The target is a CYTH domain-containing protein from Actinomycetes.

Target sequence: MKRVIGPLSPPPSAYTEDVVFTHPGGDAELRCIYERNGAMFAGGLRFRRVRAYRFRAESYSTPWHIEGAYDTLVEVEQSDWVEELVSAEPGEAWGQRTIRHFLIYIDGSGAYEMAAESCEWIQEVAA

Starting minibinder sequence: SRNGVDLLTEEEVREILKDPNITLLEVVRGIKETLMNKKKEYSSIITDEEHDEAIWLVINKMNEIASFELTHEDMEEIFLDLAKEINKILD

Structure prediction before any mutation:
């Protein structure tokens, strides 16, 4: 069901600020500030051509939202959510592009899911 | 251990677990914080790579057990065993 795309690497020891979610121009960004080896870093994930997104706060996340995805970006294969989105939208535009279901559980924040074309890492920089 | 320093002691795990109502997420968060503080305190003894390896073991364990229905006693057993594995990093 879930396929690992990759953990944050190297792993953050602790997130020191709230995750910042932004939605620029049909994309989405999850920006994190975290401590690693006594130093602070800024990084995160950028999702391209986001059709839908949803979030569950930590206290409302189920075991499914956490297992396999704890501080780890995964893709949900054969996603019921993506199937629902495709069936509800005008079909022509979607037939030309792949929609993928991305999931990451960010410790202290919750589960972030993106129905999007692709995902890339934001280059880590010293904060 | 190295020079009398363990990455994660049994006492540290038991201190985290002293709250009988602590959740799995809170235990894992407490352990990561303990490892971070240990690295800060003993940075001349613990390498960046050893610290990262310890954090990976914690993340991997959480991903393994997140869907399990665990009692407080189950968590104690799991995380005391994890501490043993983590401490082998310094051997």
């Amino acid at each position: 069901m879930k396929r690992v795309i990759g953990p944050l690497s190297p792993p953050p020891s602790a997130y020191t600020e709230d995750v910042v979610f932004t939605h620029p121009g049909g994309d989405a960004e999850l920006r994190c500030i975290y401590e690693r080896n006594g130093a602070m870093f800024a990084g995160g994930l950028r999702f391209r051509r986001v059709r839908a997104y949803r979030f569950r706060a930590e206290s409302y996340s189920t075991p499914w939202h956490i297992e396999g995805a704890y501080d780890t970006l995964v893709e949900v294969e054969q996603s019921d959510w993506v199937e629902e989105l495709v069936s509800a939208e005008p079909g022509e535009a979607w037939g030309q592009r792949t929609i993928r279901h991305f999931l990451i559980y960010i410790d202290g924040s919750g589960a972030y899911e993106m129905a999007a074309e692709s995902c890339e890492w934001i280059q880590e920089v010293a904060a | 251990s190295r020079n009398g320093v363990d990455l994660l002691t049994e006492e540290e795990v038991r201190e985290i677990l002293k709250d009988p109502n602590i959740t799995l997420l809170e235990v894992v968060r407490g352990i990561k914080e303990t490892l971070m503080n240990k690295k800060k305190e003993y940075s001349s003894i613990i390498t960046d790579e050893e610290h990262d390896e310890a954090i990976w073991l914690v993340i991997n364990k959480m991903n393994e057990i997140a869907s399990f229905e665990l009692t407080h006693e189950d968590m104690e057993e799991i995380f005391l065993d994890l501490a043993k594995e983590i401490n082998k990093i310094l051997d």

All structures and binding outcomes here are computational predictions, and none has been measured.

What happens when the binder takes the swap D48H in its third helix? The candidate scores about level with the starting design, which remains the running best. D48 rests against the target's N37, and histidine keeps that contact while adding a hydrogen bond to it. An extra hydrogen bond evidently need not bring a gain.

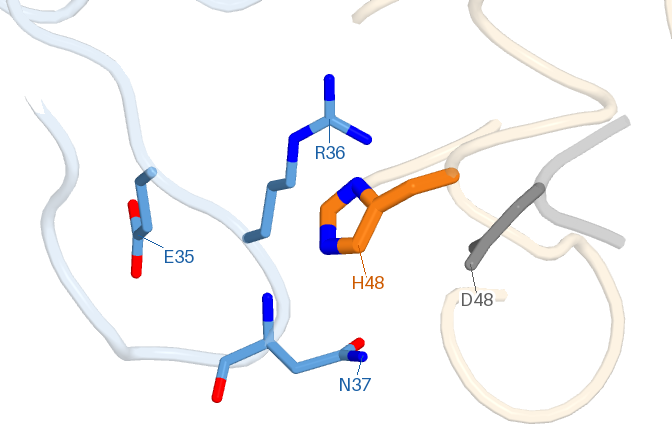
The D48H swap near target residues E35, R36 and N37, with the old side chain in gray, the new one in orange and the target's residues in blue. The close-ups each come from a single predicted structure, whose polar contacts are dashed; only those that persist from model to model count as bonds in the text.

How does K32M, in the binder's second helix, fare? It scores far below the running best. The lysine forms salt bridges with the target's D71 and D107 and a hydrogen bond with its Y70, whereas methionine only grazes S13 and Y70. Methionine has similar length but no charge, so the likely cost is leaving those acidic groups without this partner.

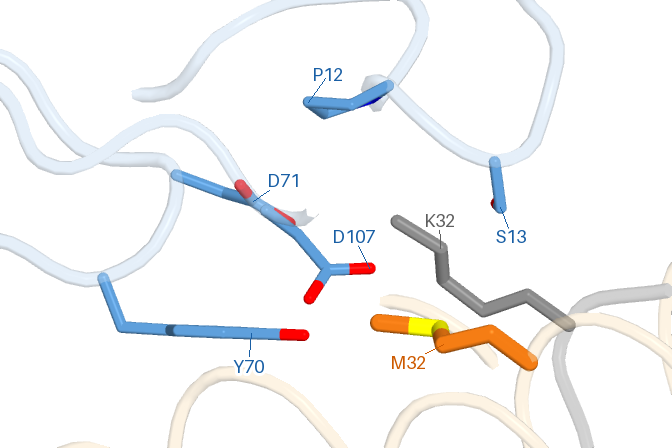
K32M with target residues P12, S13, Y70, D71 and D107.

And R29P, one turn earlier on that helix? This candidate is predicted to bind more weakly. Arginine's salt bridges to the target's E58 and D107 give way to a simple contact with D107, and the binder's L25 loses touch with target E58 and Y70. Proline also lacks the backbone NH a helix needs, so both charge and shape may suffer.

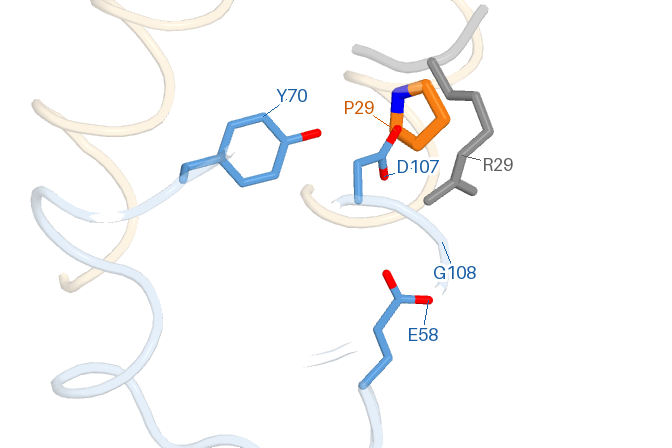
R29P with target residues E58, Y70, D107 and G108.

What does K32I do? It scores below the running best. Isoleucine leans on the target's S13 but makes none of lysine's bonds to Y70, D71 and D107. Elsewhere, binder D48 gains a hydrogen bond to target N37, while binder H51 loses one to S13. As with methionine, a nonpolar side chain seems a poor match for this acidic patch.

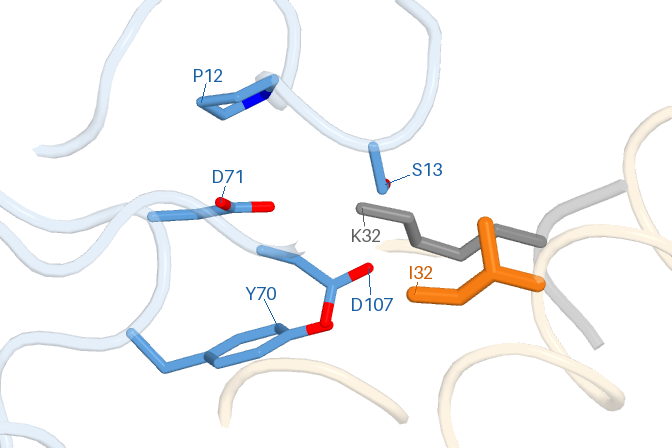
K32I with target residues P12, S13, Y70, D71 and D107.

What about I55P, in the binder's third helix? Predicted binding is much weaker. Isoleucine sits against the target's P11, while proline only brushes P12. Hydrogen bonds from binder H51 to target S13 and from binder S67 to target E67 also disappear. Losses so far apart suggest that proline disturbs the way the whole helix lies.

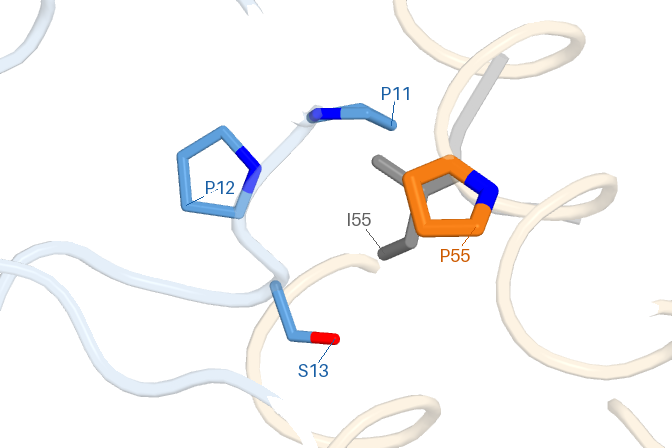
I55P with target residues P11, P12 and S13.

How does the binder respond to D52N, also in the third helix? The candidate scores above the starting design and becomes the running best, so N52 is carried forward. Aspartate lay against the target's P11; asparagine lies against P10 and hydrogen-bonds to N37. The neutral amide is nearly the same size and can donate hydrogen bonds, which plausibly suits a spot between prolines and a polar side chain.

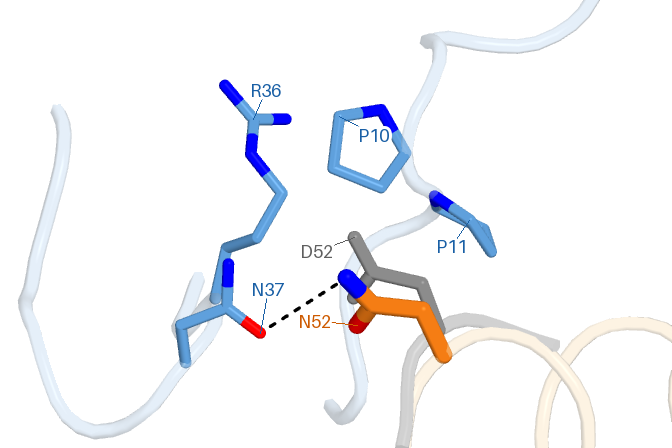
D52N with target residues P10, P11, R36 and N37.

Where does L25H, in the binder's second helix, leave things? It falls far below the running best. Leucine nestles against the target's E58, Y70 and Y105. Histidine keeps E58 and Y105, even hydrogen-bonding to the latter, but lets go of Y70. Nonpolar contact with both tyrosines appears to be worth more than the new bond.

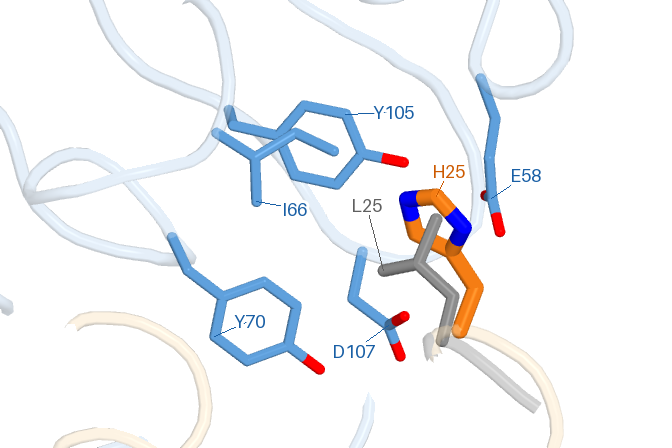
L25H with target residues E58, I66, Y70, Y105 and D107.

What comes of K40L, farther along the same helix? The score is essentially unchanged, and the swap is not kept. Lysine's salt bridge to the target's E35 is replaced by a faint touch on G38, while binder N63 gains a hydrogen bond to target T72. This salt bridge seems more dispensable than those of binder K32.

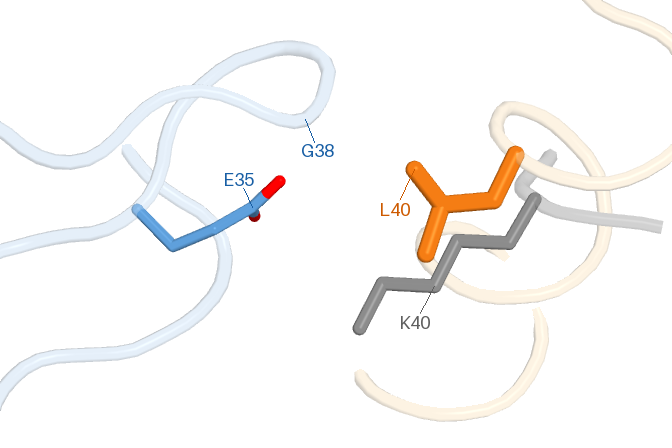
K40L with target residues E35 and G38.

How does M62W, in the binder's third helix, turn out? It is predicted to bind far more weakly. Methionine lies against the target's Y70, and tryptophan reaches both Y70 and I66, but binder L25 loses contact with target Y105. The rigid, bulky ring may crowd a region where flexible methionine fits, though the contacts alone hardly explain so large a drop.

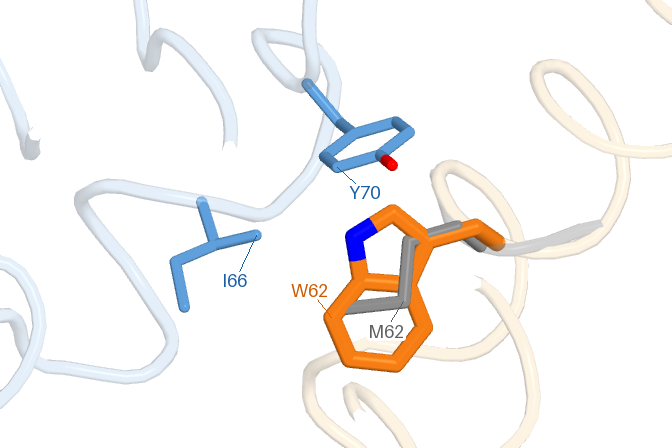
M62W with target residues I66 and Y70.

What does K32I do now that the binder carries N52? This time it scores far below the running best. Lysine's bonds to the target's Y70, D71 and D107 vanish, leaving only a glancing contact with Y70. Binder M36 and H51 lose target S13, and the third helix's contacts shift toward P11 and P12. The missing positive charge is again the likeliest cause.

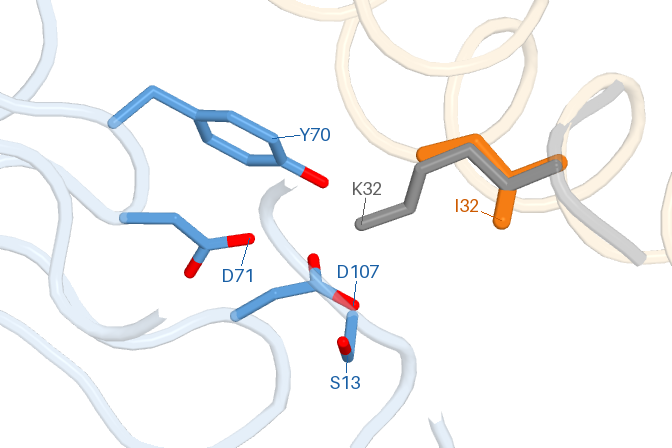
K32I with target residues S13, Y70, D71 and D107.

And if the binder takes D48Q? Predicted binding weakens sharply. Glutamine scarcely reaches the target's N37, which aspartate rested against. Binder N52 slides from target P10 to P11, binder L25 loses Y105 and binder I59 loses P11, although N63 gains a hydrogen bond to target T72. Histidine held on to N37 and was tolerated earlier, so that contact may help seat the binder.

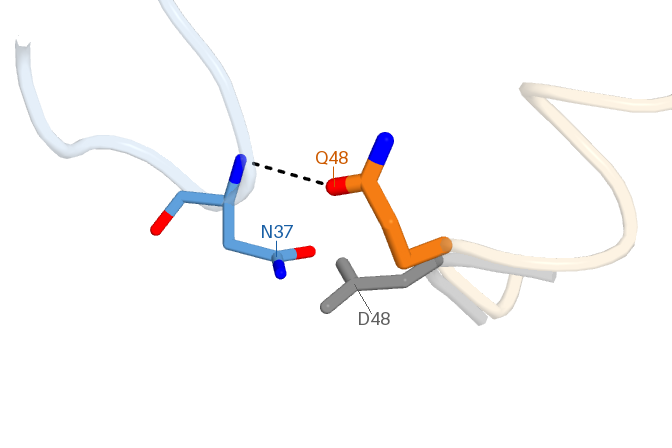
D48Q with target residue N37.

What is the effect of N52L on the binder? The candidate lands below the running best. Leucine touches the target's R36, giving up asparagine's contact with P10 and hydrogen bond to N37, and binder M36 comes away from target S13. Leucine is similar in size but its side chain cannot hydrogen-bond, which suggests that the amide matters.

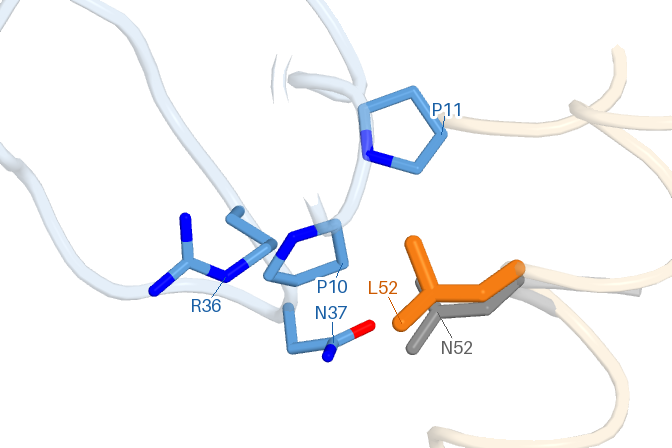
N52L with target residues P10, P11, R36 and N37.

How does N63Y, late in the binder's third helix, compare? It scores far lower. Asparagine hydrogen-bonds to the backbone of the target's G68, A69 and Y70. Tyrosine lies along E67, G68 and Y70 but keeps only the backbone bond to Y70, and binder D48 and H51 lose their links to target N37 and S13. A compact amide probably fits this loop's exposed backbone in a way a large ring cannot.

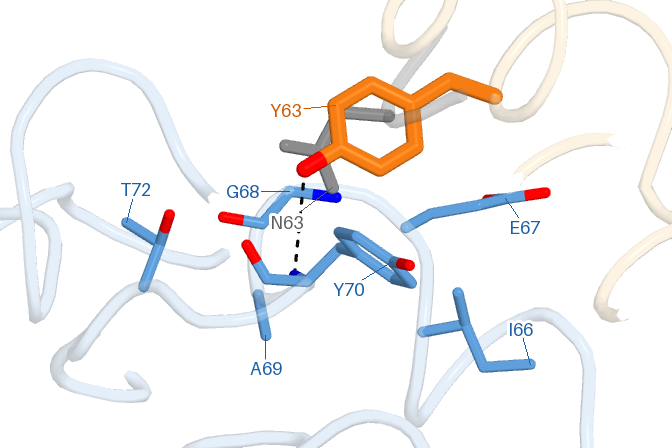
N63Y with target residues I66, E67, G68, A69, Y70 and T72.

What happens with D48T in the binder? Weaker binding is predicted. Threonine only skims the target's R36 and N37, where aspartate sat against N37. Binder W56 gains a hydrogen bond to the backbone of target L8, but binder L25 loses E58 and Y105, and N52 moves from P10 to P11. As with glutamine, a looser hold on N37 accompanies changes across the interface, hinting at a shifted pose.

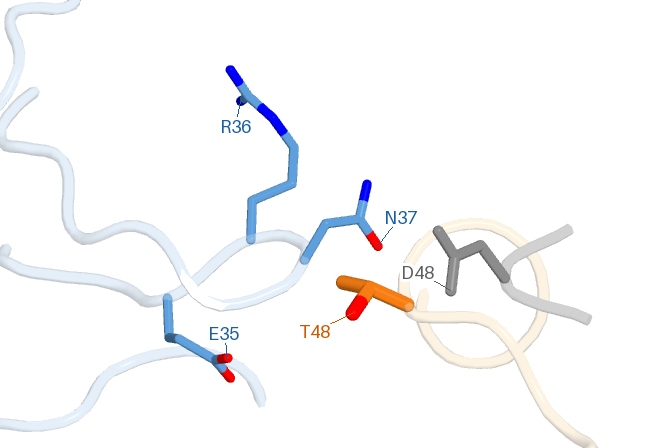
D48T with target residues E35, R36 and N37.

What of I59F, midway along the binder's third helix? It scores below the running best. Phenylalanine keeps isoleucine's contacts with the target's P11 and Y70 and extends to P7 and D71, but binder V28 is parted from Y70. The larger ring may gain its reach at the expense of the close fit around that tyrosine.

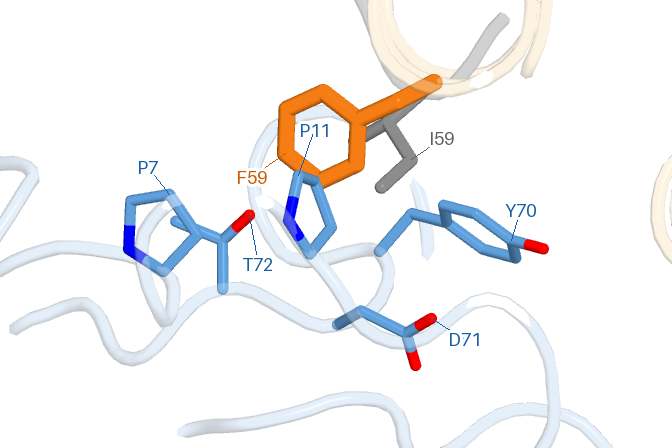
I59F with target residues P7, P11, Y70, D71 and T72.

How does M36R, in the binder's second helix, do? It is predicted to bind more tightly and becomes the running best, carrying R36 alongside N52. Methionine touched the target's S13, A14 and E35. Arginine still lies along S13 and A14, and adds a salt bridge to E35 and a hydrogen bond to the S13 backbone. Binder H51 loses its bond to S13, while binder N63 gains one to T72. Arginine's long stem seems to preserve the fit while its charged tip engages nearby polar groups.

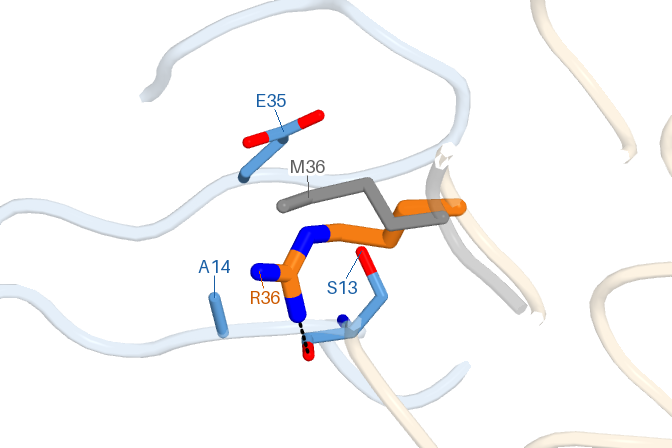
M36R with target residues S13, A14 and E35.

What does K39R, one turn farther along, bring? It scores about the same as the running best and is not kept. Lysine only grazes the target's N37, and arginine makes no lasting contact; binder S67 also loses its hydrogen bond to target E67. This position seems too peripheral for an exchange of positive side chains to matter.

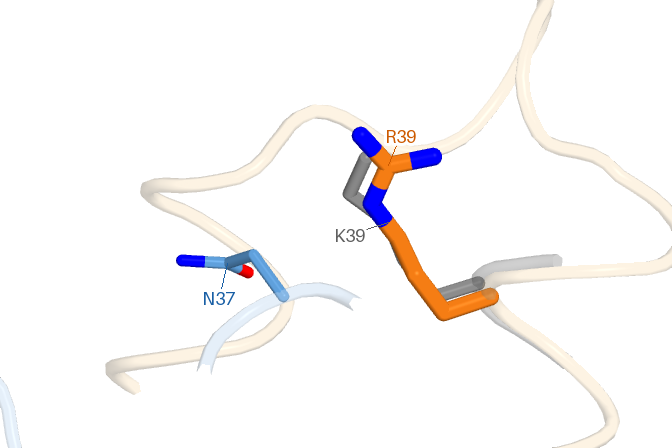
K39R with target residue N37.

And what follows from N52R in the binder? The score drops far below the running best. Arginine stretches over the target's P10 and P11 but lacks asparagine's hydrogen bond to N37, although binder H51 regains its bond to S13. Aspartate, leucine and arginine all miss that N37 bond and all trail asparagine, pointing to a preference for a small, neutral amide.

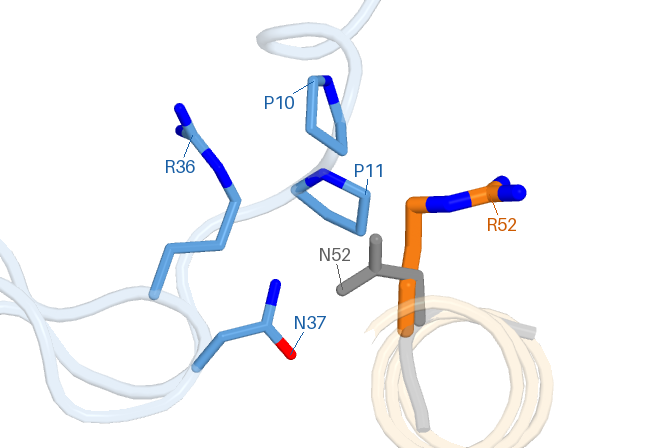
N52R with target residues P10, P11, R36 and N37.

The best design overall carries M36R/D52N. It scores far above the starting design, and its interface is predicted with confidence.

Final sequence: SRNGVDLLTEEEVREILKDPNITLLEVVRGIKETLRNKKKEYSSIITDEEHNEAIWLVINKMNEIASFELTHEDMEEIFLDLAKEINKILD

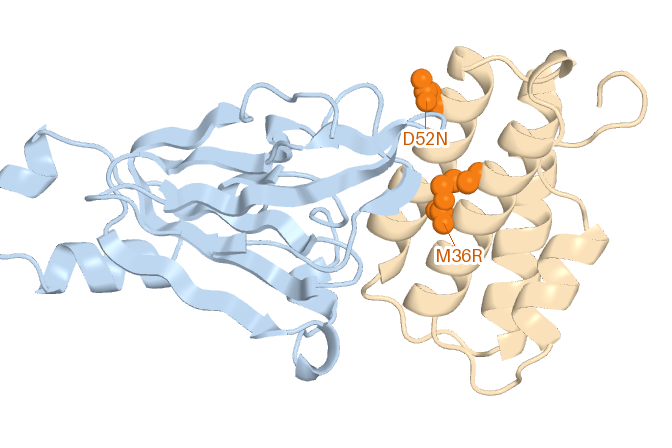
The whole final complex, with the target in pale blue, the binder in pale orange and the side chains that differ from the start as orange spheres.

So what does this target want from a binder? Along the second helix, the predictions favor long, positively charged side chains facing the target's acids: binder R29 for E58 and D107, K32 for D71 and D107, and R36 for E35 and the S13 backbone. Binder positions 39 and 40 appear more forgiving.

Around the target's Y70, they favor the moderately sized nonpolar side chains of binder L25, V28, I59 and M62. Binder I55 and W56 cover the target's proline-rich loop, though W56, like V28, was never swapped. Small amides are favored at binder position 52, to reach target N37, and at 63, to bond with the backbone from G68 to Y70. Position 48 does best with a side chain that stays against N37, such as aspartate or histidine.

The predictions disfavor proline at binder positions 29 and 55, nonpolar replacements for K32, and aromatic rings at 25, 59, 62 and 63. They reward an added contact mainly when the surrounding fit survives.